# Fitting a minibinder to pancreas/duodenum homeobox protein 1

The target is a bacterial protein annotated as pancreas/duodenum homeobox protein 1.

Target sequence: MISINRLSEIFSKNTLNKIFPPDRTDLFFEALLGDASEGAYDLRLLFQGADKNVLHFAFELQERPGHCLVCSLTYGLPHVFSKHPIINVDGIVNQIKEKIGENIKVTSWSLERTIQQTKNIHIIPLTITLDQPIGT

Starting binder sequence: DSEEELEQLRKEIEKLREKVEKLAEEVDDDDEELEEIEEEMEEAFKEADEVDFDDEEEMEMFLSQLMNLFFKFNEKMKERRKAKAQ

A model of the two together, with the target as the first chain:
Amino acid sequence: MISINRLSEIFSKNTLNKIFPPDRTDLFFEALLGDASEGAYDLRLLFQGADKNVLHFAFELQERPGHCLVCSLTYGLPHVFSKHPIINVDGIVNQIKEKIGENIKVTSWSLERTIQQTKNIHIIPLTITLDQPIGT
Amino acid sequence: DSEEELEQLRKEIEKLREKVEKLAEEVDDDDEELEEIEEEMEEAFKEADEVDFDDEEEMEMFLSQLMNLFFKFNEKMKERRKAKAQ
């Protein structure tokens, strides 16, 4: 049984940046808008913790200088993210499973509604449900 | 606080509407699939005035619809450019 402390060590900032490279953000906006410079935010993947059989990750949407996150056509689009080949949530989840490295299986994942943490930072939670609980 | 942000968001929607119209005219082609996408986008633009942008769920659903349509439009435009170049 893998512990929460070990998960925090595994899902470091450096590891998460390998799973979701920050430069994927511009590829996403180029495909969606036709011009990456029109994108209002930068994306990065965060690990927020674990509880029972659920892992809590999130996409952080950090407002770019000179843009308005809350007035952007692309702010907080979990329904777009979940299906978009460049975001590739299925691929992210598979890489997360590989980092756990156990006989643990992912039974499901979902993106939740956007949460406004601050005016210029939004979060799209990514929950990953496992077939067995996480140890304390 | 949100009134200025909502006004800017409506301006962005109008800019997207104008961008779509110009891109469609520049292709100067007769494509039923592209016309269908444009029709769906026009209906979405008309509905924009009825969306409650203070309701984040309603706003996210509308913007997701609009962005998925624009993504399809851009993909179709890329396919047509590639076909003409060959």

Every structure here, and every gain, loss or unchanged result, is computed rather than measured.

## The surface around target Leu73

Problem 1. How do the binder replacements Glu5Met, Leu9Val and Met67Ile affect the starting design?

Solution. They are predicted to be damaging. In the parent, the best design so far, Glu5 touches target Val70, Leu9 meets target Cys71 and Leu73, and Met67 lies against target Leu32, Leu73 and Leu77. The variant cannot be placed reliably; its shorter, branched side chains may fit this greasy surface poorly.

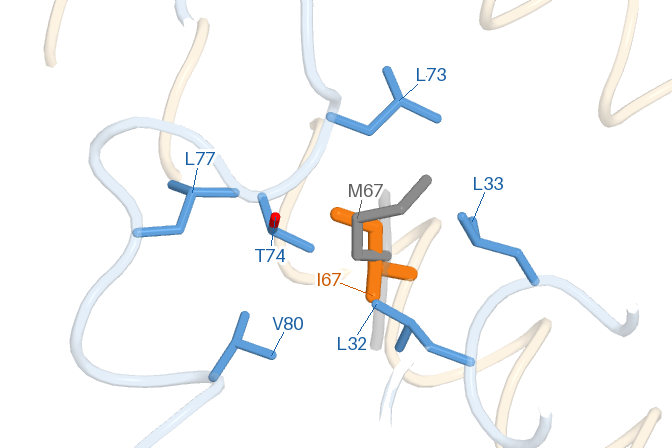
Met67Ile near target Leu32, Leu73 and Leu77, with the old side chain gray, the new one orange and target residues blue. Dashes in these pictures mark polar contacts in a single prediction; a bond that most other predictions lack is treated as absent in the text.

Problem 2. What follows from Glu5Trp, Glu57Lys and Glu60Leu?

Solution. This trial is predicted to be severely damaging, and its binding position is uncertain. Leucine cannot reproduce Glu60's side-chain hydrogen bonding to target Thr114, while Lys57 could be repelled by target Arg113, which Glu57 touches.

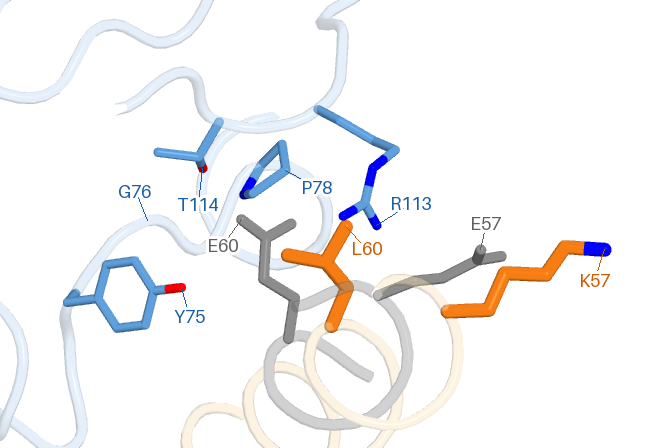
Glu60Leu and Glu57Lys overlaid on the parent's pose, near target Arg113 and Thr114.

Problem 3. How does the binder fare with Glu5Asp, Glu12Asp and Asn74Met?

Solution. The prediction is a damaging result, without a dependable pose. The shorter acids may fall short of target Val70 and Leu73, and methionine lacks the amide with which Asn74 can hydrogen-bond to the backbone of target Leu32.

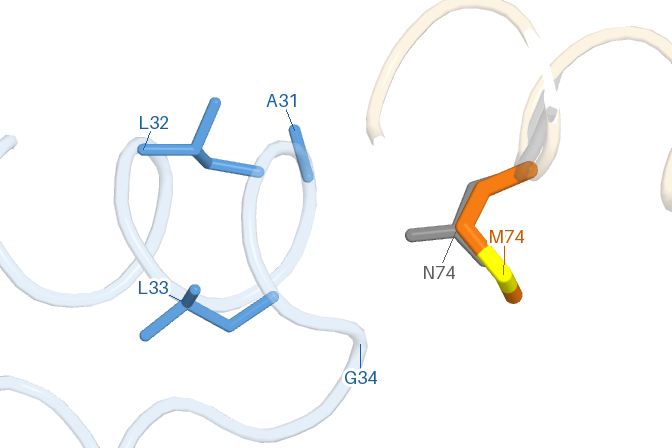
Asn74Met overlaid on the parent's pose, near target Leu32 and Leu33.

Problem 4. What happens with Leu9Val, Glu56Ser and Leu63Val?

Solution. Together they are predicted to be damaging. Both parent leucines reach target Leu73, whereas Glu56 only grazes target Tyr75 and Arg113. Valines may leave gaps, though no trustworthy pose is available to check.

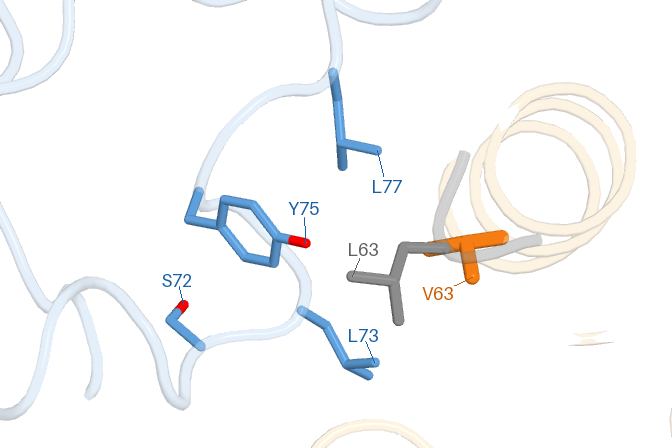
Leu63Val near target Leu73 and Tyr75.

Problem 5. What is the effect of Leu9Met, Leu63Gln and Phe70Leu?

Solution. This set is predicted to be strongly advantageous and becomes the parent. Gln63, in the binder's third helix, keeps leucine's contact with target Leu73, adds Tyr75, and hydrogen-bonds to the target backbone at Tyr75 and Gly76. Position 70 shifts from target Leu33 to Leu32, while Met9 only brushes the target. The hydrogen bonds plausibly fix the helix in place, but no replacement is tested alone.

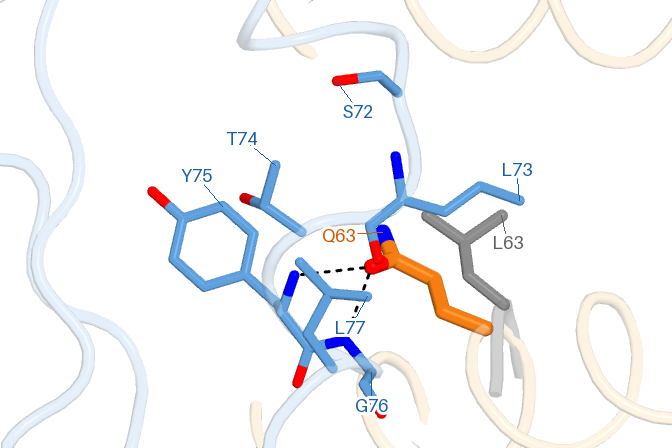
Leu63Gln near target Leu73, Tyr75 and Gly76.

## The hydrophobic patch and its rim

Problem 6. How does the new parent respond to Lys19Arg, Leu66Ala and Met67Ala?

Solution. Heavily damaging is the prediction, with no reliable placement. In the parent, Leu66 touches target Leu73, and Met67 spans target Leu32, Leu73, Gly76, Leu77 and Val80. Alanines probably leave this patch underfilled. Arginine keeps the charge with which Lys19 pairs with target Glu38, but changes its geometry.

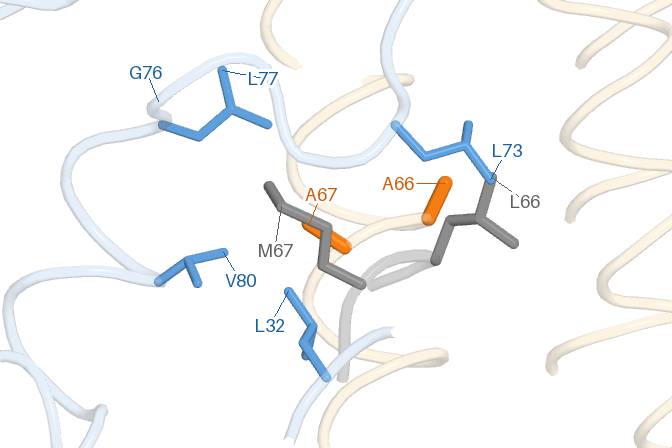
Met67Ala and Leu66Ala near target Leu32, Leu73 and Val80.

Problem 7. What do Gln8Arg, Glu56Tyr and Met61Ile do?

Solution. They are predicted to be tolerated, with little change, and the parent stays. Arg8 only skims target Cys68 and Cys71, where glutamine rests more fully. Tyr56 trades a salt bridge to target Arg113 for simple contact, suggesting that this bridge is dispensable. Neither residue at binder position 61 consistently meets the target.

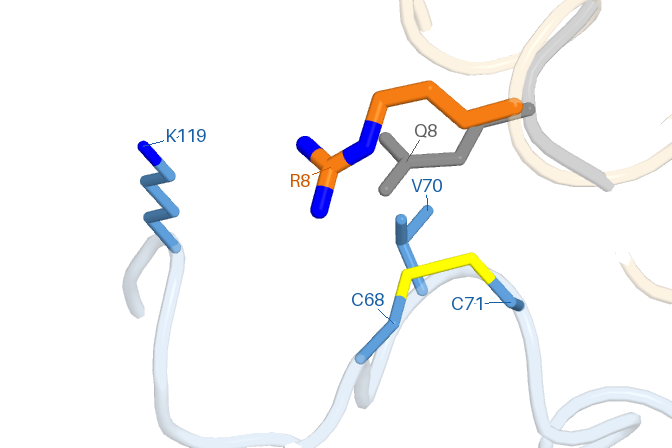
Gln8Arg near target Cys68, Val70 and Cys71.

Problem 8. What comes of Gln63Met, Asn68Gln and Asn74Ala?

Solution. The combination is predicted to be very damaging. Met63 still touches target Leu73 and Ala74 touches target Leu32, but both positions lose their hydrogen bonds to the target backbone. Gln68 gains contact with target His79, apparently too little to compensate for those polar anchors.

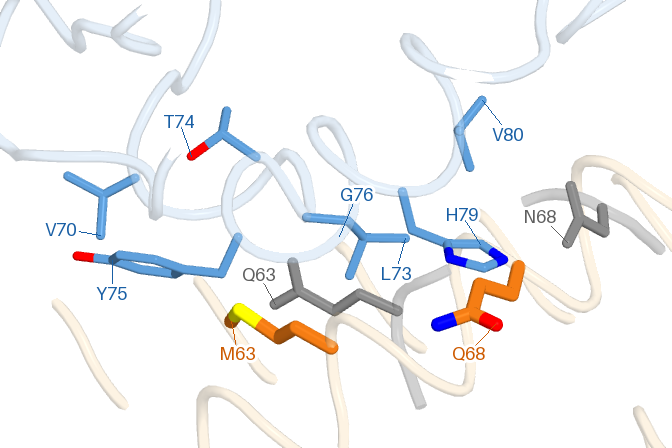
Gln63Met and Asn68Gln near target Leu73, Tyr75, Gly76 and His79.

Problem 9. How do Gln8Leu, Glu60Asp and Met67Asn compare with the parent?

Solution. They are predicted to be highly damaging. Leu8 loses target Cys68, while Asp60 preserves the parent's salt bridge to target Arg113. Asn67 hydrogen-bonds to the backbone of target Leu73 but gives up target Gly76, Leu77 and Val80. A new hydrogen bond may not repay lost hydrophobic coverage.

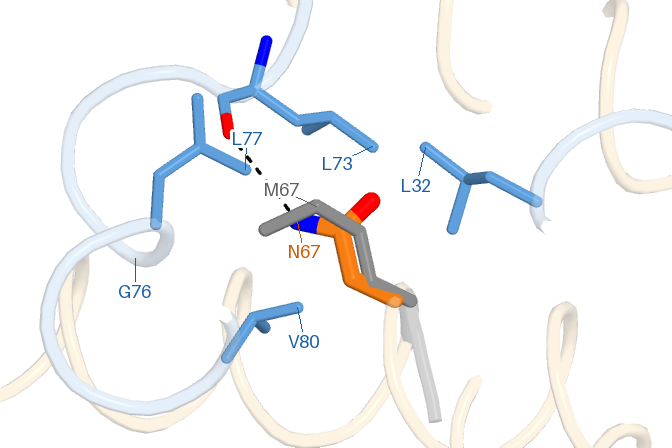
Met67Asn near target Leu32, Leu73, Leu77 and Val80.

Problem 10. What results from Leu16Tyr, Lys19Phe and Leu66Ile?

Solution. This trial is predicted to be damaging. Tyr16 improves on leucine's faint contact, reaching target Leu33 and Leu73, and Ile66 retains target Leu73. Phe19, however, forfeits lysine's salt bridge to target Glu38 and its hydrogen bond to the backbone of target Leu33, a plausible source of the loss.

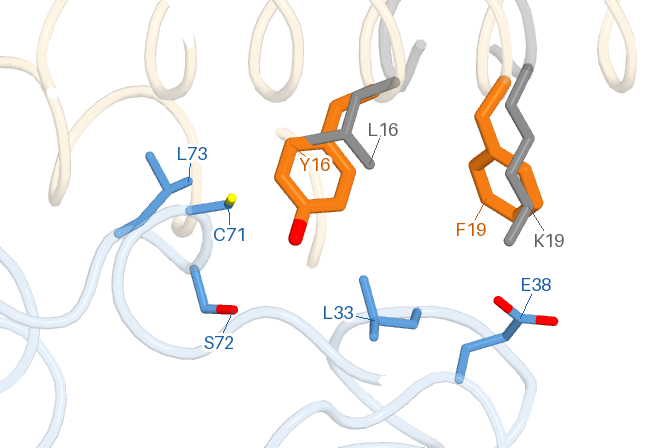
Leu16Tyr and Lys19Phe near target Leu33, Glu38 and Leu73.

Problem 11. What is the outcome of Gln63Trp, Ser64Gln and Leu66Phe?

Solution. A severely damaging effect is predicted, and the pose is unresolved. All three side chains grow, including at position 64, where serine sits against target Gly76 and His79. Crowding is possible, as is the loss of Gln63's hydrogen bonds to the target backbone.

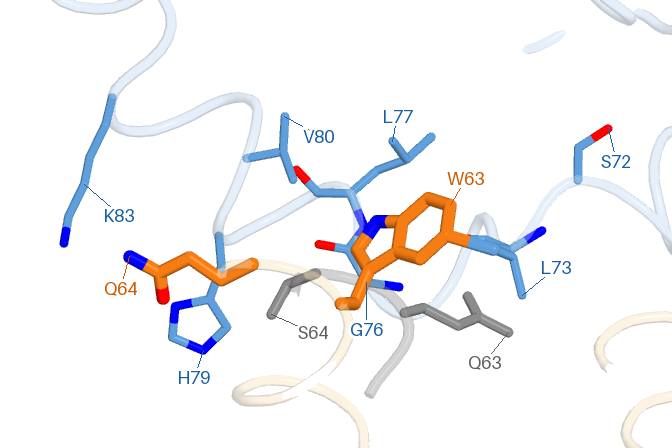
Gln63Trp and Ser64Gln near target Leu73, Gly76 and His79.

Problem 12. Where do Glu60Leu, Met67Leu and Asn74Glu leave the design?

Solution. They are predicted to be very damaging, leaving no credible pose. Leu60 cannot form a salt bridge with target Arg113, and charged Glu74 cannot donate a hydrogen bond to the backbone of target Leu32. Leu67 remains hydrophobic but may lack methionine's reach.

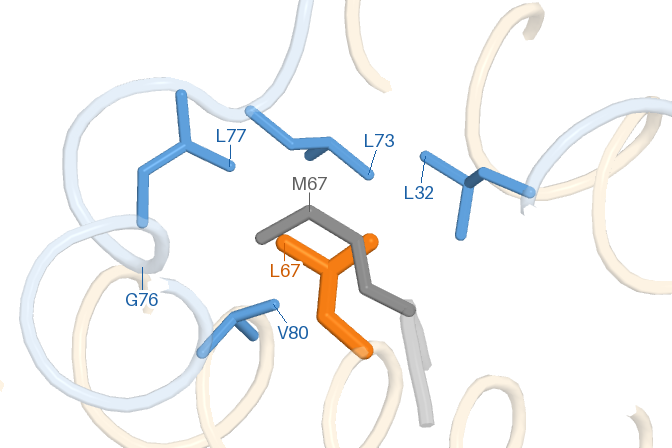
Met67Leu near target Leu32, Leu73, Leu77 and Val80.

## The flanks near target Leu32 and Cys71

Problem 13. What difference do Glu5His, Glu12Val and Leu70Gln make?

Solution. The set is predicted to be tolerated, roughly matching the parent, which is retained. His5 exchanges target Val70 and a hydrogen bond to target Gln116 for target Tyr75. Position 12 moves from target Cys71 to Leu73, and Gln70 keeps leucine's contact with target Leu32. These positions appear to allow some variety.

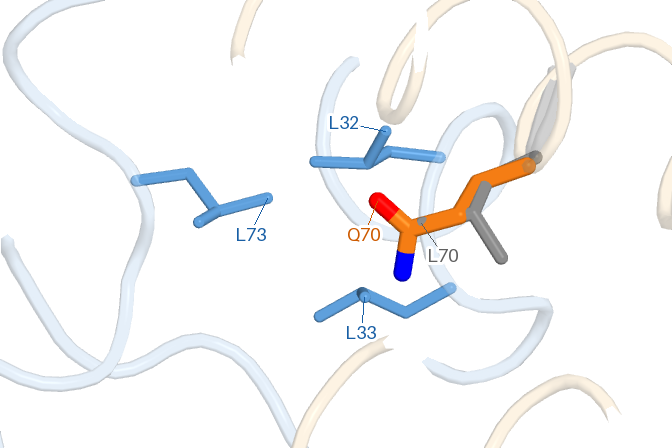
Leu70Gln near target Leu32, Leu33 and Leu73.

Problem 14. How do Gln8Asn, Leu66Thr and Asn74Leu fare?

Solution. They are predicted to be strongly damaging. Asn8 loses target Cys68, Thr66 loses target Leu73, and Leu74 touches target Leu32 without asparagine's hydrogen bond. Binder Met67 also slips off target Leu77 and Val80, suggesting that the disturbance spreads into the hydrophobic patch.

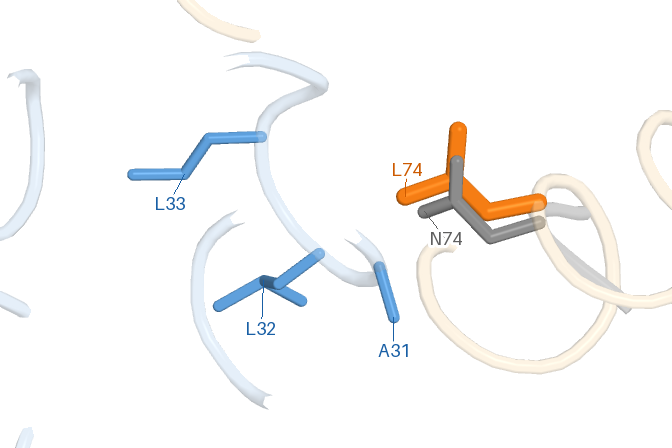
Asn74Leu near target Ala31, Leu32 and Leu33, with the parent overlaid on the new pose.

Problem 15. What happens on introducing Glu12Gln, Glu56Ala and Met67Glu?

Solution. The result is predicted to be deeply damaging. The binder shifts: Gln12 finds hydrogen bonds to target Thr74 and Tyr75, but Ala56 loses the salt bridge to target Arg113, and Glu67 leaves the hydrophobic patch. The cost of burying a charge there could explain the move.

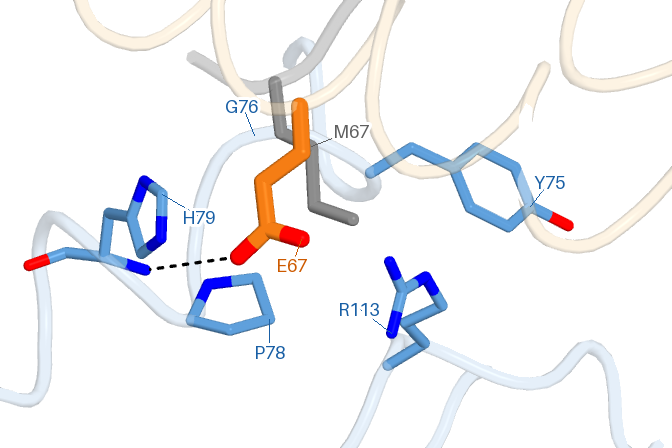
Met67Glu near target Tyr75, Gly76 and Arg113, with the parent overlaid on the new pose.

Problem 16. What is the consequence of Glu12Gln, Lys19Gln and Leu70Pro?

Solution. The prediction is sharply damaging. Gln12 broadens its contact from target Cys71 to Ser72 and Leu73, but Gln19 loses lysine's salt bridge and hydrogen bond. Pro70 still meets target Leu32, yet proline tends to distort helices, perhaps explaining why nearby binder Asn74 loses its hydrogen bond too.

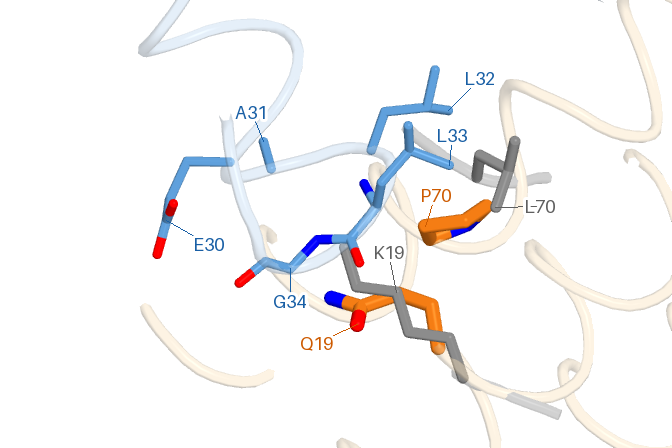
Lys19Gln and Leu70Pro near target Leu32 and Leu33, with the parent overlaid on the new pose.

Problem 17. How does the parent respond to Gln8Met, Lys15Arg and Phe71Ile?

Solution. These replacements are predicted to be advantageous and are kept. Arg15 forms a salt bridge with target Glu38, where Lys15 has no lasting contact. Met8 exchanges target Cys68 for Val70 while keeping Cys71, and binder Met9 and Ile13 now reach target Leu73. Ile71 retains target Leu32 and His84 but drops Phe28, Ala31 and Val80. The added charge pair and first-helix packing may outweigh that loss, though individual contributions are unresolved.

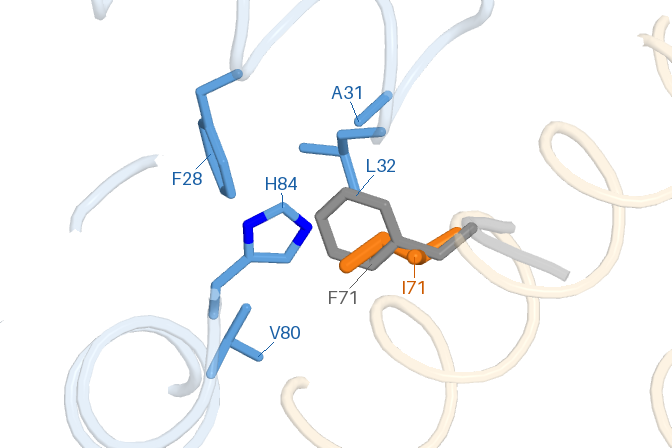
Phe71Ile near target Phe28, Leu32, Val80 and His84.

## What the target wants

The best design carries Leu9Met, Leu63Gln and Phe70Leu from trial 5, plus Gln8Met, Lys15Arg and Phe71Ile from trial 17. It is predicted to be far better than the start, and its interface is modelled with confidence.

Final binder sequence: DSEEELEMMRKEIERLREKVEKLAEEVDDDDEELEEIEEEMEEAFKEADEVDFDDEEEMEMFQSQLMNLLIKFNEKMKERRKAKAQ

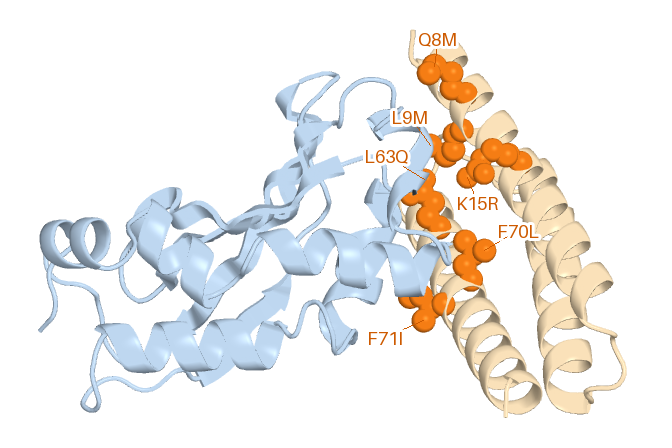
The final complex, with the target pale blue, the binder pale orange and side chains that differ from the start as orange spheres.

The predictions favor a hydrophobic center bordered by polar anchors, although every trial changes several residues, so single-position preferences are inferences. In the binder's third helix, long, flexible Met67 covers the target patch around Leu32, Leu73, Leu77 and Val80, supported by Leu70 and Ile71. Every trial replacing Met67 is predicted to be damaging. On either side, amides suit the target backbone: binder Gln63 at Tyr75 and Gly76, and binder Asn74 at Leu32.

At the rim, the predictions favor positive binder residues Arg15 and Lys19 facing target Glu38, and negative Glu60 facing target Arg113. Hydrophobic Met8, Met9 and Ile13 in the binder's first helix cover target Val70, Cys71 and Leu73. Binder positions 5, 8, 12, 56, 61 and 70 accept some variation.

The predictions argue against shrinking, branching or charging binder position 67, removing the amides at 63 and 74, neutralizing 19 or 60, crowding 63 to 66, or putting proline in the third helix. New contacts elsewhere do not appear to repay the loss of these anchors.